Sequence changes in a minibinder directed at Microbacterium SbcC

The target was exonuclease SbcC from Microbacterium, or possibly one domain of it. The site considered here was a helical surface on which hydrophobic side chains lay among arginines and acidic residues.

Target sequence: MNTTPITVSVATIEGMHLARLVDDFMEVLRDSEQDDPGVARLTPNAYPDDDDASAAFASATRADLLDRRLHDARTVRASLQMFDPDAEVTDADARIPRDVVVRRDHVDAWLRTLTAIRLVIATRLGITDDEPDVGGDGQAVYDWLGYRLELLIEAVDESDADALR

Starting minibinder, 75 residues: MSRRAAYLEVDLYFEYFERAIRYLLKGDGEEDAERFIDRAKEAVEEMIERGESVEEIIAFLDSLLAAFLDARRRR

Backbone model:
Amino acid sequence: MNTTPITVSVATIEGMHLARLVDDFMEVLRDSEQDDPGVARLTPNAYPDDDDASAAFASATRADLLDRRLHDARTVRASLQMFDPDAEVTDADARIPRDVVVRRDHVDAWLRTLTAIRLVIATRLGITDDEPDVGGDGQAVYDWLGYRLELLIEAVDESDADALR
Amino acid sequence: MSRRAAYLEVDLYFEYFERAIRYLLKGDGEEDAERFIDRAKEAVEEMIERGESVEEIIAFLDSLLAAFLDARRRR
């Protein structure tokens, strides 16, 4: 079994942005109500109009799922602890690359968290390219997170391929 | 309508989707991964045929991946 950590290089400004996105996402999860469309998309859609006990079960299941997503987000945030999203940095310092080390047993938490953030952004954008962003340029953030996900899985694949040689 | 130019981003994102699914089922579900990927591919082709937007298709793939990751965690 390959246990080598995955190293992902990000510019300092990218790491700061990612840390801020994860912090904002954790706040959404803590303060979420069942009515938030972005949060509802992260939980099973188990509100059929039939009047049985499944509605009560779905509500208890939703709270458990959101709590587990919060745990995942904390795992991701801990890997980003070297970034202070509130720091003032010069343009030169912003470009300095930093290594983010992702443990193998944390990869699933990264995939779940970044994909969940993308779903929240997509819901709040209303599914158009020209909609206002969620915390800046929302479409650009959405696309950038997709790129980060692609790089993460490519790094995992490369590490696994090397282990099999 | 030119599928190549309008939906290039979908093709690229689908490569990520495939790799993520294969990673998640490595060792215990490789045949199921390929079946799931094939079904997702067919759904995407239908969405393209209906003229659904790039964003809708990518969000659909994100939704599938999120549901898959949640089901995996429950085990």
């Amino acid at each position: 079994m390959n246990t080598t950590p995955i190293t992902v290089s990000v510019a300092t400004i990218e790491g700061m942005h990612l840390a801020r996105l994860v912090d904002d996402f954790m706040e959404v999860l803590r303060d979420s109500e069942q009515d938030d469309p972005g949060v509802a998309r992260l939980t099973p859609n188990a509100y059929p109009d039939d009047d049985d006990a499944s509605a009560a079960f779905a509500s208890a299941t939703r709270a458990d799922l959101l709590d587990r997503r919060l745990h995942d987000a904390r795992t991701v945030r801990a890997s980003l602890q070297m970034f202070d999203p509130d720091a003032e940095v010069t343009d030169a310092d912003a470009r300095i690359p930093r290594d983010v080390v992702v443990r193998r047993d944390h990869v699933d938490a990264w995939l779940r968290t970044l994909t969940a953030i993308r779903l929240v952004i997509a819901t709040r954008l209303g599914i158009t390219d020209d909609e206002p962003d969620v915390g800046g340029d929302g479409q650009a953030v959405y696309d950038w997170l997709g790129y980060r996900l692609e790089l993460l899985i490519e790094a995992v694949d490369e590490s696994d391929a090397d282990a099999l040689r | 309508m030119s599928r190549r130019a309008a939906y290039l981003e979908v093709d690229l994102y689908f490569e990520y989707f495939e790799r993520a699914i294969r990673y998640l089922l490595k060792g215990d579900g490789e045949e199921d991964a390929e079946r799931f990927i094939d079904r997702a591919k067919e759904a995407v082709e239908e969405m393209i045929e209906r003229g659904e937007s790039v964003e809708e298709i990518i969000a659909f793939l994100d939704s599938l991946l999120a549901a898959f990751l949640d089901a995996r965690r429950r085990r």

All structures, and all judgments of whether a change strengthened, weakened or preserved binding, came from computation rather than measurement. Each design changed binder residues in the best sequence so far, called the baseline. The first baseline was the starting minibinder, which could not be placed reliably on the target.

Design 1, the Ser53Glu, Leu69Glu and Asp70His variant, was predicted to bind less tightly than the baseline. It put glutamates in a loop and in helix 3 and removed an acid from that helix. Neither binder had a dependable placement, so contacts could not explain the result, and the changes were dropped.

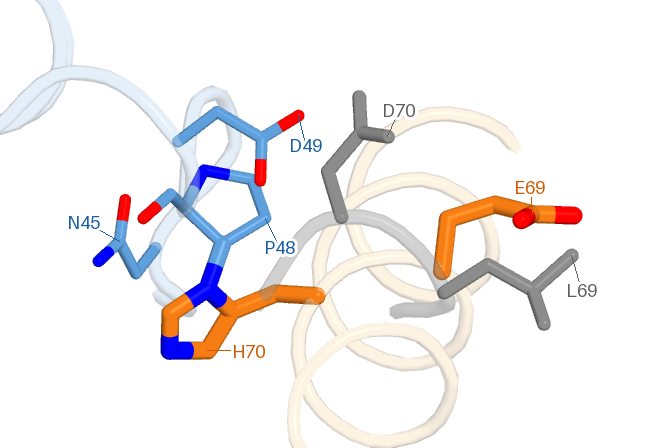
Leu69Glu and Asp70His, with the earlier binder laid onto the new pose, showing old side chains in gray, new ones in orange and target Asn45, Pro48 and Asp49 in blue. Throughout, dashed lines are the polar contacts of just the one model drawn; a bond that most other predictions lack is treated as absent in the text.

Computationally, design 2, carrying Leu12Lys and Ala59Ile, bound far more favorably than the baseline. The binder now had a defined position, with Ile59 in helix 3 resting against target Ala122, Ile127, Thr128 and Tyr142. Binder Lys12, in helix 1, had no lasting target contact. The larger hydrophobic side chain at 59 plausibly filled a patch that alanine could not, although the changes were not tested separately. Both entered the baseline.

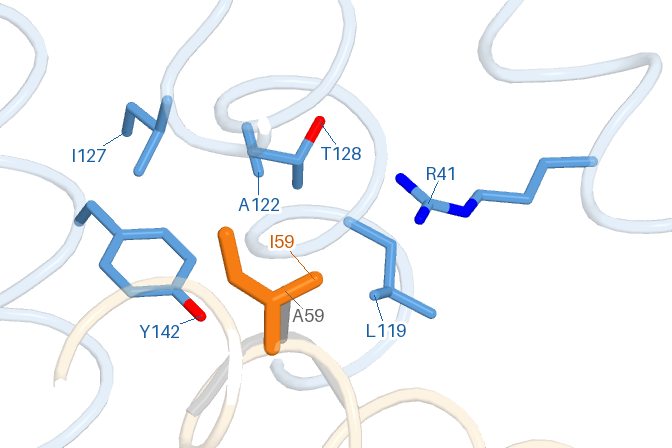
Ala59Ile with target Arg41, Leu119, Ala122, Ile127, Thr128 and Tyr142.

In design 3, Lys12Glu, Ala66Gly and Asp70Ser were expected to weaken the complex greatly, and were rejected. In the baseline, binder Asp70 formed a salt bridge with target Arg69, and binder Ala66 grazed target Arg69, Thr115 and Leu119. The variant could not be placed reliably. Removal of the bridging acid, loosening of helix 3 by glycine and charge reversal at 12 might each have contributed.

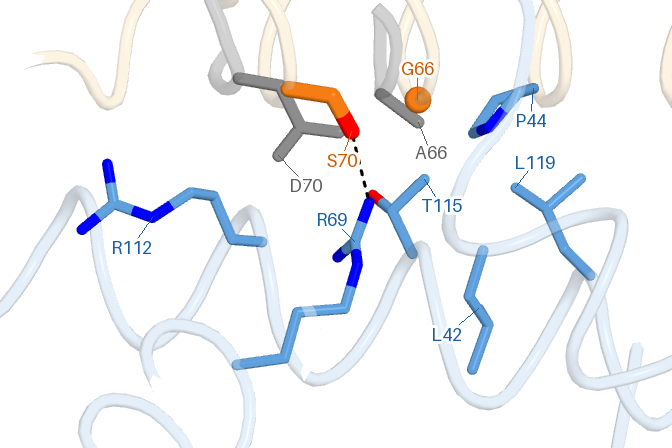
Asp70Ser and Ala66Gly with target Arg69, Arg112, Thr115 and Leu119.

In design 4, the Leu69Ile and Arg72Val variant, predicted binding was much weaker than in the baseline. Binder Leu69 had lain against target Leu111 and Arg112, and binder Arg72 had paired with target Asp108. The variant's position was uncertain, but valine cannot form a salt bridge, and both replacements branch close to the backbone, which may have suited helix 3 poorly. Neither was kept.

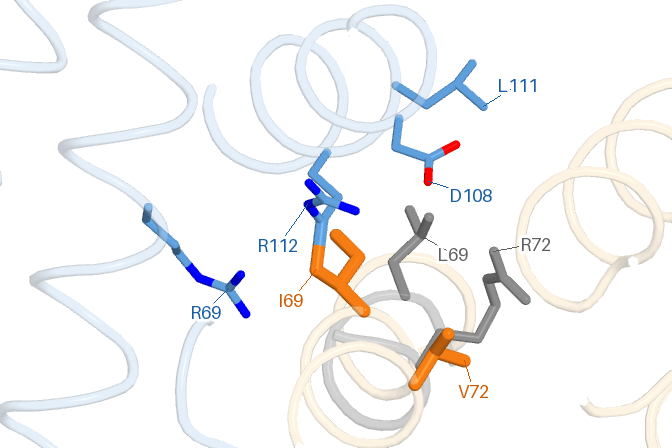
Leu69Ile and Arg72Val with target Arg69, Asp108, Leu111 and Arg112.

What Lys12Glu and Leu24Phe did to modelled binding in design 5 was to weaken it greatly. In helix 1, position 24 exchanged contact with target Leu111 for contact with target Asp108, while position 12 still had no steady partner. Binder Tyr23 gained a hydrogen bond to the backbone of target Arg104. Lost hydrophobic packing, or added negative charge near a partly acidic site, may have outweighed that gain. The baseline stood.

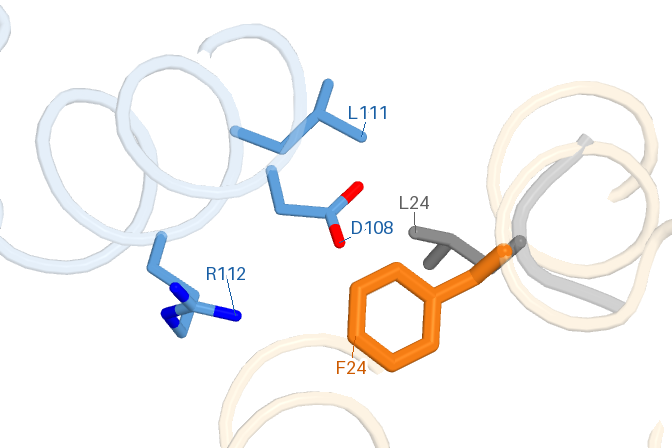
Leu24Phe with target Asp108, Leu111 and Arg112.

Design 6, the Glu56Met and Asp70Pro variant, was predicted to bind far less tightly than the baseline and was discarded. Binder Glu56 had only brushed target Thr128, whereas binder Asp70 had bridged to target Arg69. No trustworthy arrangement emerged for the variant. Proline lacks the backbone hydrogen needed for helical hydrogen bonding and may have distorted helix 3.

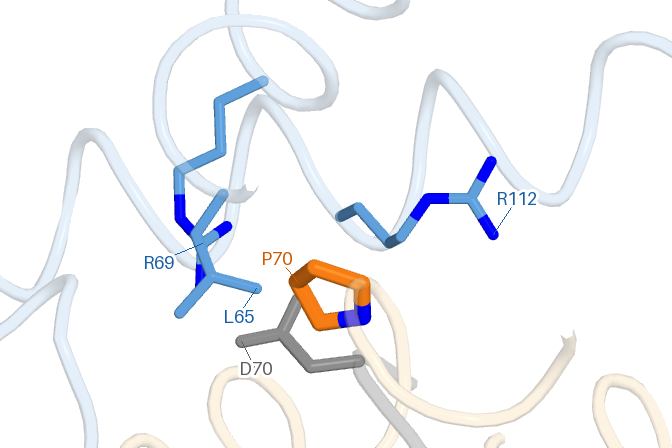
Asp70Pro with target Leu65, Arg69 and Arg112.

Computationally, design 7, carrying Arg19Lys and Ala66Asp, bound more favorably than the baseline. Lys19 in helix 1 preserved the arginine's contact with target Ile153 and its salt bridge with target Asp157. In helix 3, where alanine had made only glancing contact, Asp66 paired with target Arg69 and lay against target Leu119. Binder Tyr23 and Ser63 gained hydrogen bonds to the target's Arg104 backbone and Arg41, respectively, while binder Ile59 lost contact with target Ile127. The new charge pair was a plausible but unisolated cause. Both changes were carried forward.

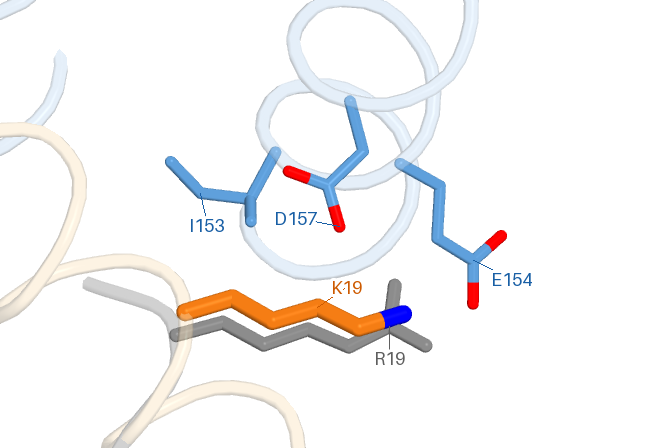
Arg19Lys with target Ile153, Glu154 and Asp157.

In design 8, Ile58Ser and Arg73Ala, both in helix 3, were expected to weaken the complex severely. Ser58 replaced hydrophobic packing against target Tyr142 with a hydrogen bond. Ala73 removed a positive charge near target Arg68 and Arg112, but also the salt bridge with target Asp72. Helix 1 contacts rearranged too, with binder Lys19 switching from target Asp157 to Glu150 and Glu154. The new polar contacts apparently did not repay the losses, and the baseline was retained.

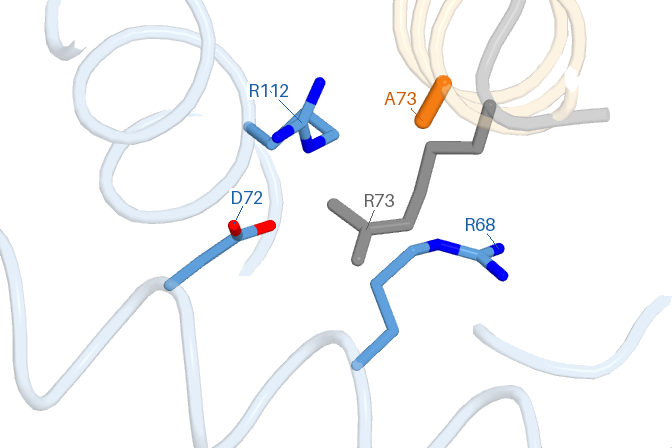
Arg73Ala with target Arg68, Asp72 and Arg112.

In design 9, the Asp70Gln and Arg74Ala variant, predicted binding was about as strong as in the baseline, which stayed in place. Near the end of helix 3, position 70 only skimmed the target around Leu65 before and after, and position 74 had no steady contact. With binder Asp66 now engaging target Arg69, the acid at 70 appeared dispensable.

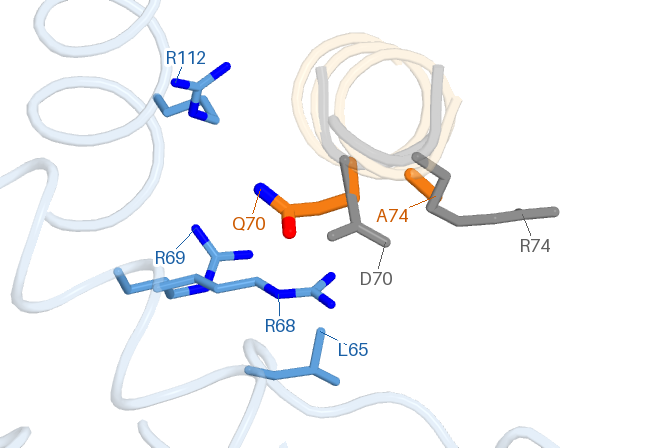
Asp70Gln and Arg74Ala with target Leu65, Arg68, Arg69 and Arg112.

The computed effect of Lys26Leu and Ile58Gly in design 10 was to weaken binding greatly. The changes removed a helix 1 lysine that had paired with target Asp160 and the helix 3 side chain that had rested on target Tyr142. Either loss, or the flexibility of glycine, could explain why the variant had no reliable placement. It was set aside.

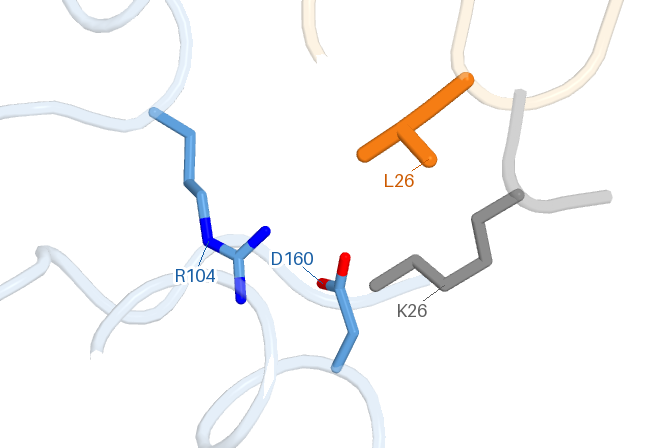
Lys26Leu with target Arg104 and Asp160.

Design 11, the Leu24Phe and Ser63Thr variant, was predicted to bind less tightly than the baseline and was not kept. Like the residues they replaced, binder Phe24 touched target Asp108 and Leu111, and binder Thr63 hydrogen-bonded to target Arg41. Contact with target Ile153 passed from binder Ala20 to Tyr23. These small differences did not explain the decline.

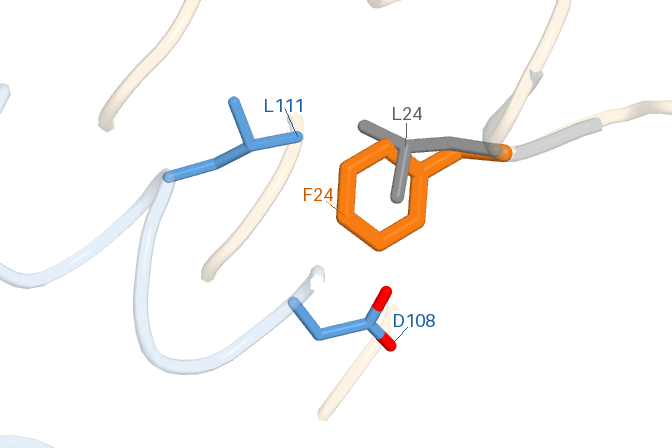
Leu24Phe with target Asp108 and Leu111.

Computationally, design 12, carrying Ile58Met and Leu65Ala, bound far less favorably than the baseline. In helix 3, Ile58 had leaned on target Tyr142 and Leu65 had lightly touched target Thr115; the variant's contacts could not be established. Flexible methionine may have fitted the tyrosine less well, or alanine may have left a gap. Both changes were dropped.

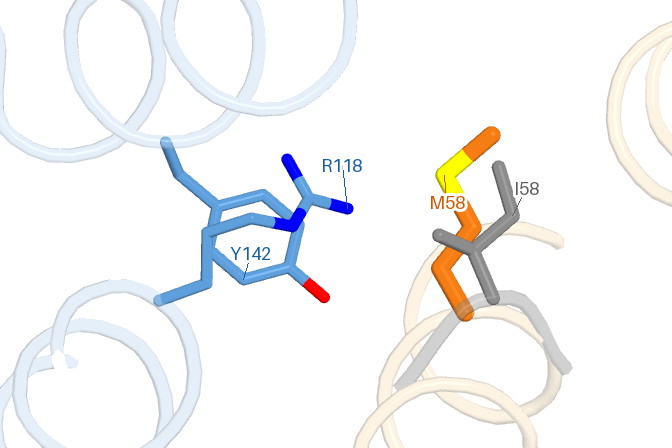
Ile58Met with target Arg118 and Tyr142, the variant laid onto the earlier pose.

In design 13, Asp62His and Arg73Ile were expected to weaken the complex greatly, and were rejected. Binder Asp62 had formed a salt bridge with target Arg118 and a hydrogen bond with target Tyr142, while lying against target Thr115 and Leu119. Binder Arg73 had paired with target Asp72. Removing both charges from helix 3 probably contributed to the variant's lack of a clear position.

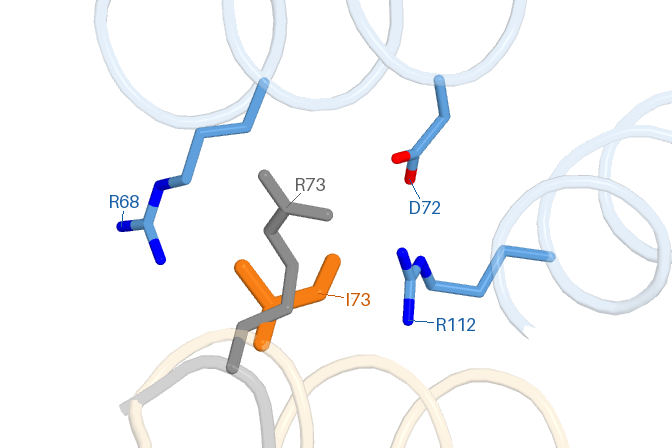
Arg73Ile with target Arg68, Asp72 and Arg112.

In design 14, the Tyr23Asp and Glu55Tyr variant, modelled binding was much weaker than in the baseline. Tyr23 in helix 1 had covered target Val107 and Val156 and hydrogen-bonded to the target's Arg104 backbone, while Glu55 in helix 3 had scarcely reached target Gln139. The variant could not be positioned with confidence. A small acid was probably a poor match for the valines, though a bulky ring at 55 may also have interfered. The baseline stood.

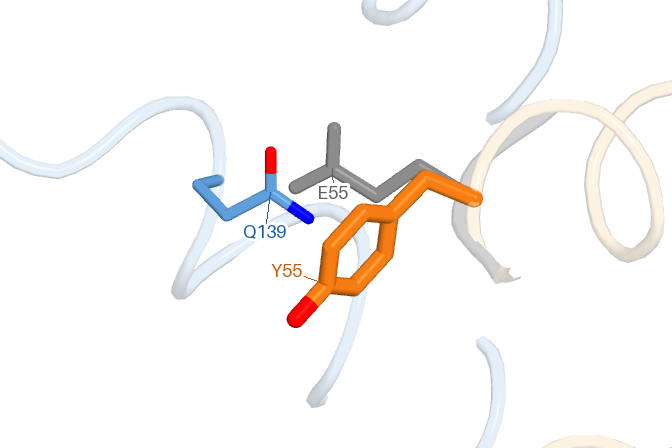
Glu55Tyr with target Gln139, the variant laid onto the earlier pose.

What Lys12Asn and Tyr16Ile did to predicted binding in design 15 was to weaken it sharply. In the baseline's helix 1, Lys12 by now paired with target Glu150, and Tyr16 lay across target Leu111, Leu149, Glu150 and Ile153. Asparagine lacked the charge and isoleucine the broad ring, which may be why no dependable complex emerged. Neither change was kept.

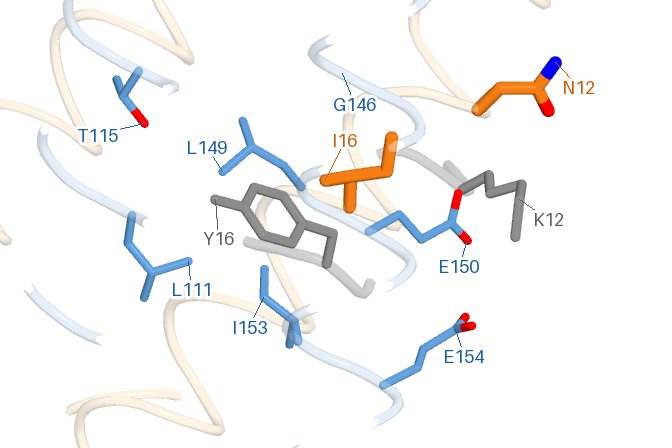
Tyr16Ile and Lys12Asn with target Leu111, Thr115, Leu149, Glu150 and Ile153.

Design 16, the Tyr13Asn, Glu55Ile and Leu65Val variant, was predicted to bind more tightly than the baseline. In helix 1, position 13 traded packing against target Arg118 for a hydrogen bond to target Tyr142. In helix 3, marginal contacts gave way to packing of Ile55 against target Leu125 and Val65 against target Thr115. The binder also shifted, so that its Glu9 hydrogen-bonded to target Gln139, its Lys12 paired with target Asp143, and its Glu15 approached the like-charged target Glu150. Binder Lys19 lost its bridge to target Asp157, binder Ala20 its contact with target Ile153, and binder Tyr23 its bond to target Arg104. A closer fit of helix 3 may have helped, but no single change could be credited. All three entered the baseline.

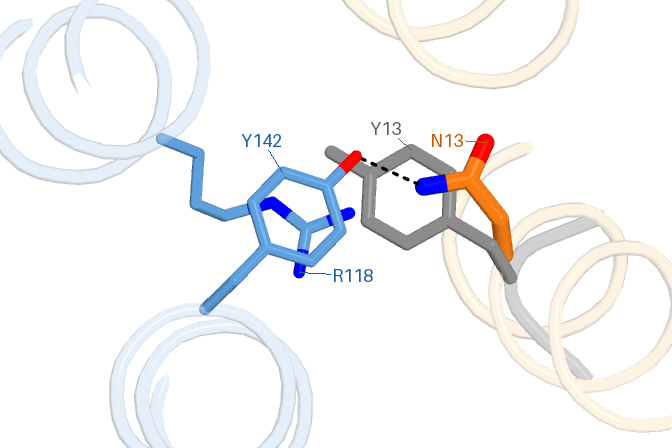
Tyr13Asn with target Arg118 and Tyr142, the earlier binder laid onto the new pose.

Computationally, design 17, carrying Glu9Leu and Leu69Arg, bound far less favorably than the baseline and was discarded. Binder Glu9 had hydrogen-bonded to target Gln139, despite lying near target Asp143, and binder Leu69 had nestled against target Leu111 and Arg112. The variant's placement was uncertain. Leucine at 9 could not supply that hydrogen bond, and arginine at 69 may have been repelled by target Arg112.

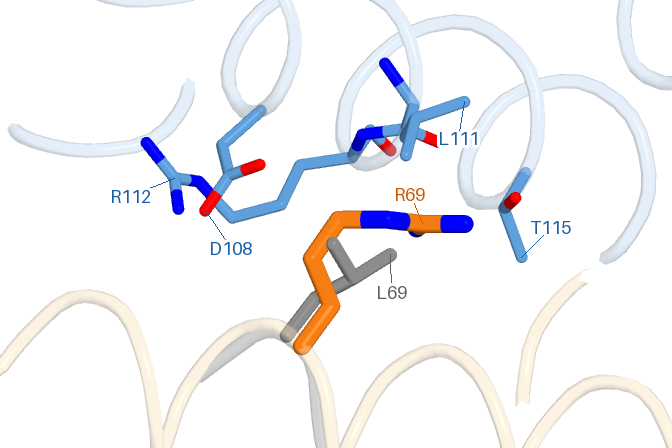
Leu69Arg with target Asp108, Leu111, Arg112 and Thr115, the variant laid onto the earlier pose.

In design 18, Lys12His, Lys26Glu and Val65Ile were expected to weaken the complex greatly. Binder Lys12 had bridged to target Asp143, binder Lys26 to target Asp157 and Asp160, and binder Val65 had rested on target Thr115. The variant lacked a reliable position. Glutamate facing the aspartates suggested repulsion, although a mostly neutral histidine and extra bulk at 65 could also have mattered. The baseline was retained.

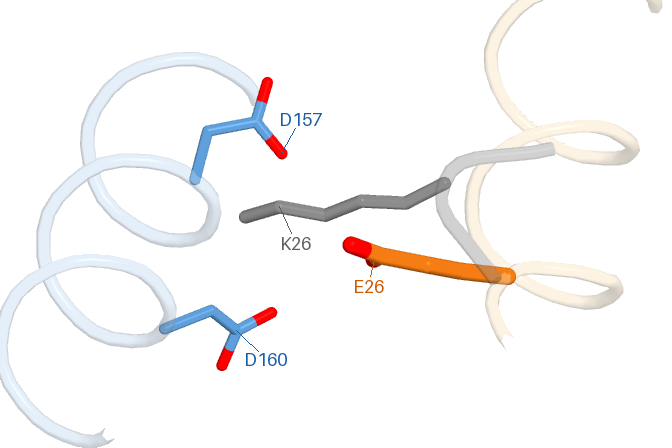
Lys26Glu with target Asp157 and Asp160.

In design 19, the Arg39Glu and Arg72Lys variant, predicted binding was much weaker than in the baseline. The binder sat differently, and Lys72 did not reproduce the arginine's salt bridge with target Asp108, perhaps because lysine is shorter. Position 39, in helix 2, had no steady target contact in either form, but its charge reversal could have acted indirectly. Neither change was kept.

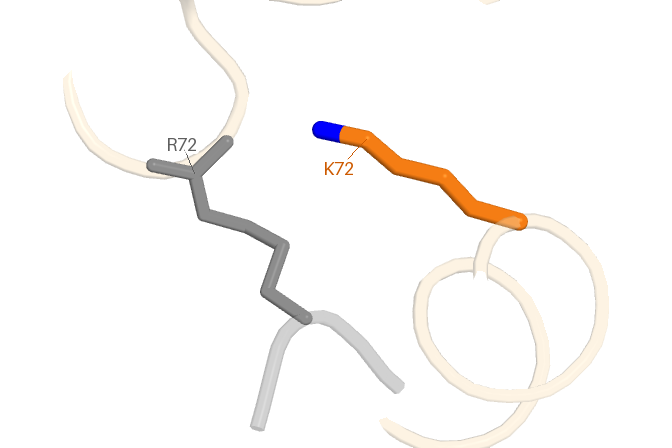
Arg72Lys, with the earlier binder laid onto the new pose and no target residue near enough to be drawn.

The best sequence overall was design 16, which was predicted to bind far better than the starting minibinder and had a confidently modelled interface. It carried Leu12Lys, Tyr13Asn, Arg19Lys, Glu55Ile, Ala59Ile, Leu65Val and Ala66Asp.

Final sequence: MSRRAAYLEVDKNFEYFEKAIRYLLKGDGEEDAERFIDRAKEAVEEMIERGESVIEIIIFLDSLVDAFLDARRRR

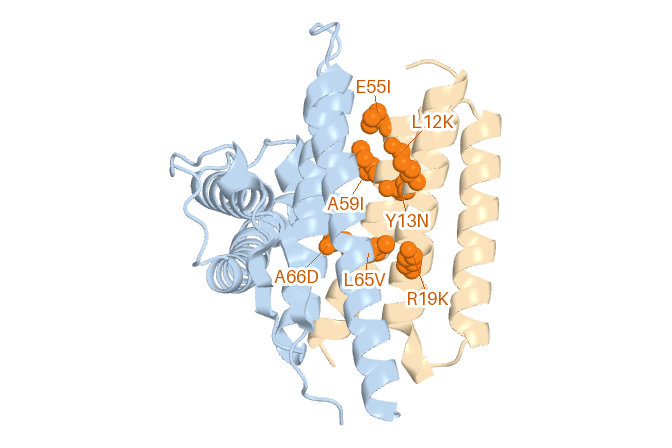
The whole final complex, with the target in pale blue, the binder in pale orange and side chains that differ from the start as orange spheres.

The predictions favored a binder that engaged this target through helices 1 and 3, although individual preferences remained inferences because changes always came in groups. Helix 3 did best with aliphatic side chains: Ile55 against target Leu125, Ile58 and Ile59 around target Ala122, Tyr142 and Arg41, Val65 against target Thr115, and Leu69 against target Leu111 and Arg112. Complementary charges accompanied them, with aspartates at 62 and 66 facing target Arg118 and Arg69, and arginines at 72 and 73 facing target Asp108 and Asp72.

On helix 1, the predictions favored aromatic rings at 16, over target Leu149 and Ile153, and at 23, over target Val107, Leu111 and Val156. Lysines at 12, 19 and 26 matched the target's acidic stretch from Asp143 to Asp160, and polar side chains at 9 and 13 hydrogen-bonded to target Gln139 and Tyr142.

Binder positions 70 and 74 tolerated glutamine and alanine once Asp66 was present. The predictions disfavored designs that put glycine or proline in helix 3, placed phenylalanine at 24, replaced binder Tyr16, Tyr23, Ile58 or Leu69, or removed or reversed a charge engaged in a salt bridge. Even conservative replacements at 58, 69 and 72 occurred only in designs with much weaker predicted binding, suggesting that side-chain shape mattered there as well as charge and hydrophobicity.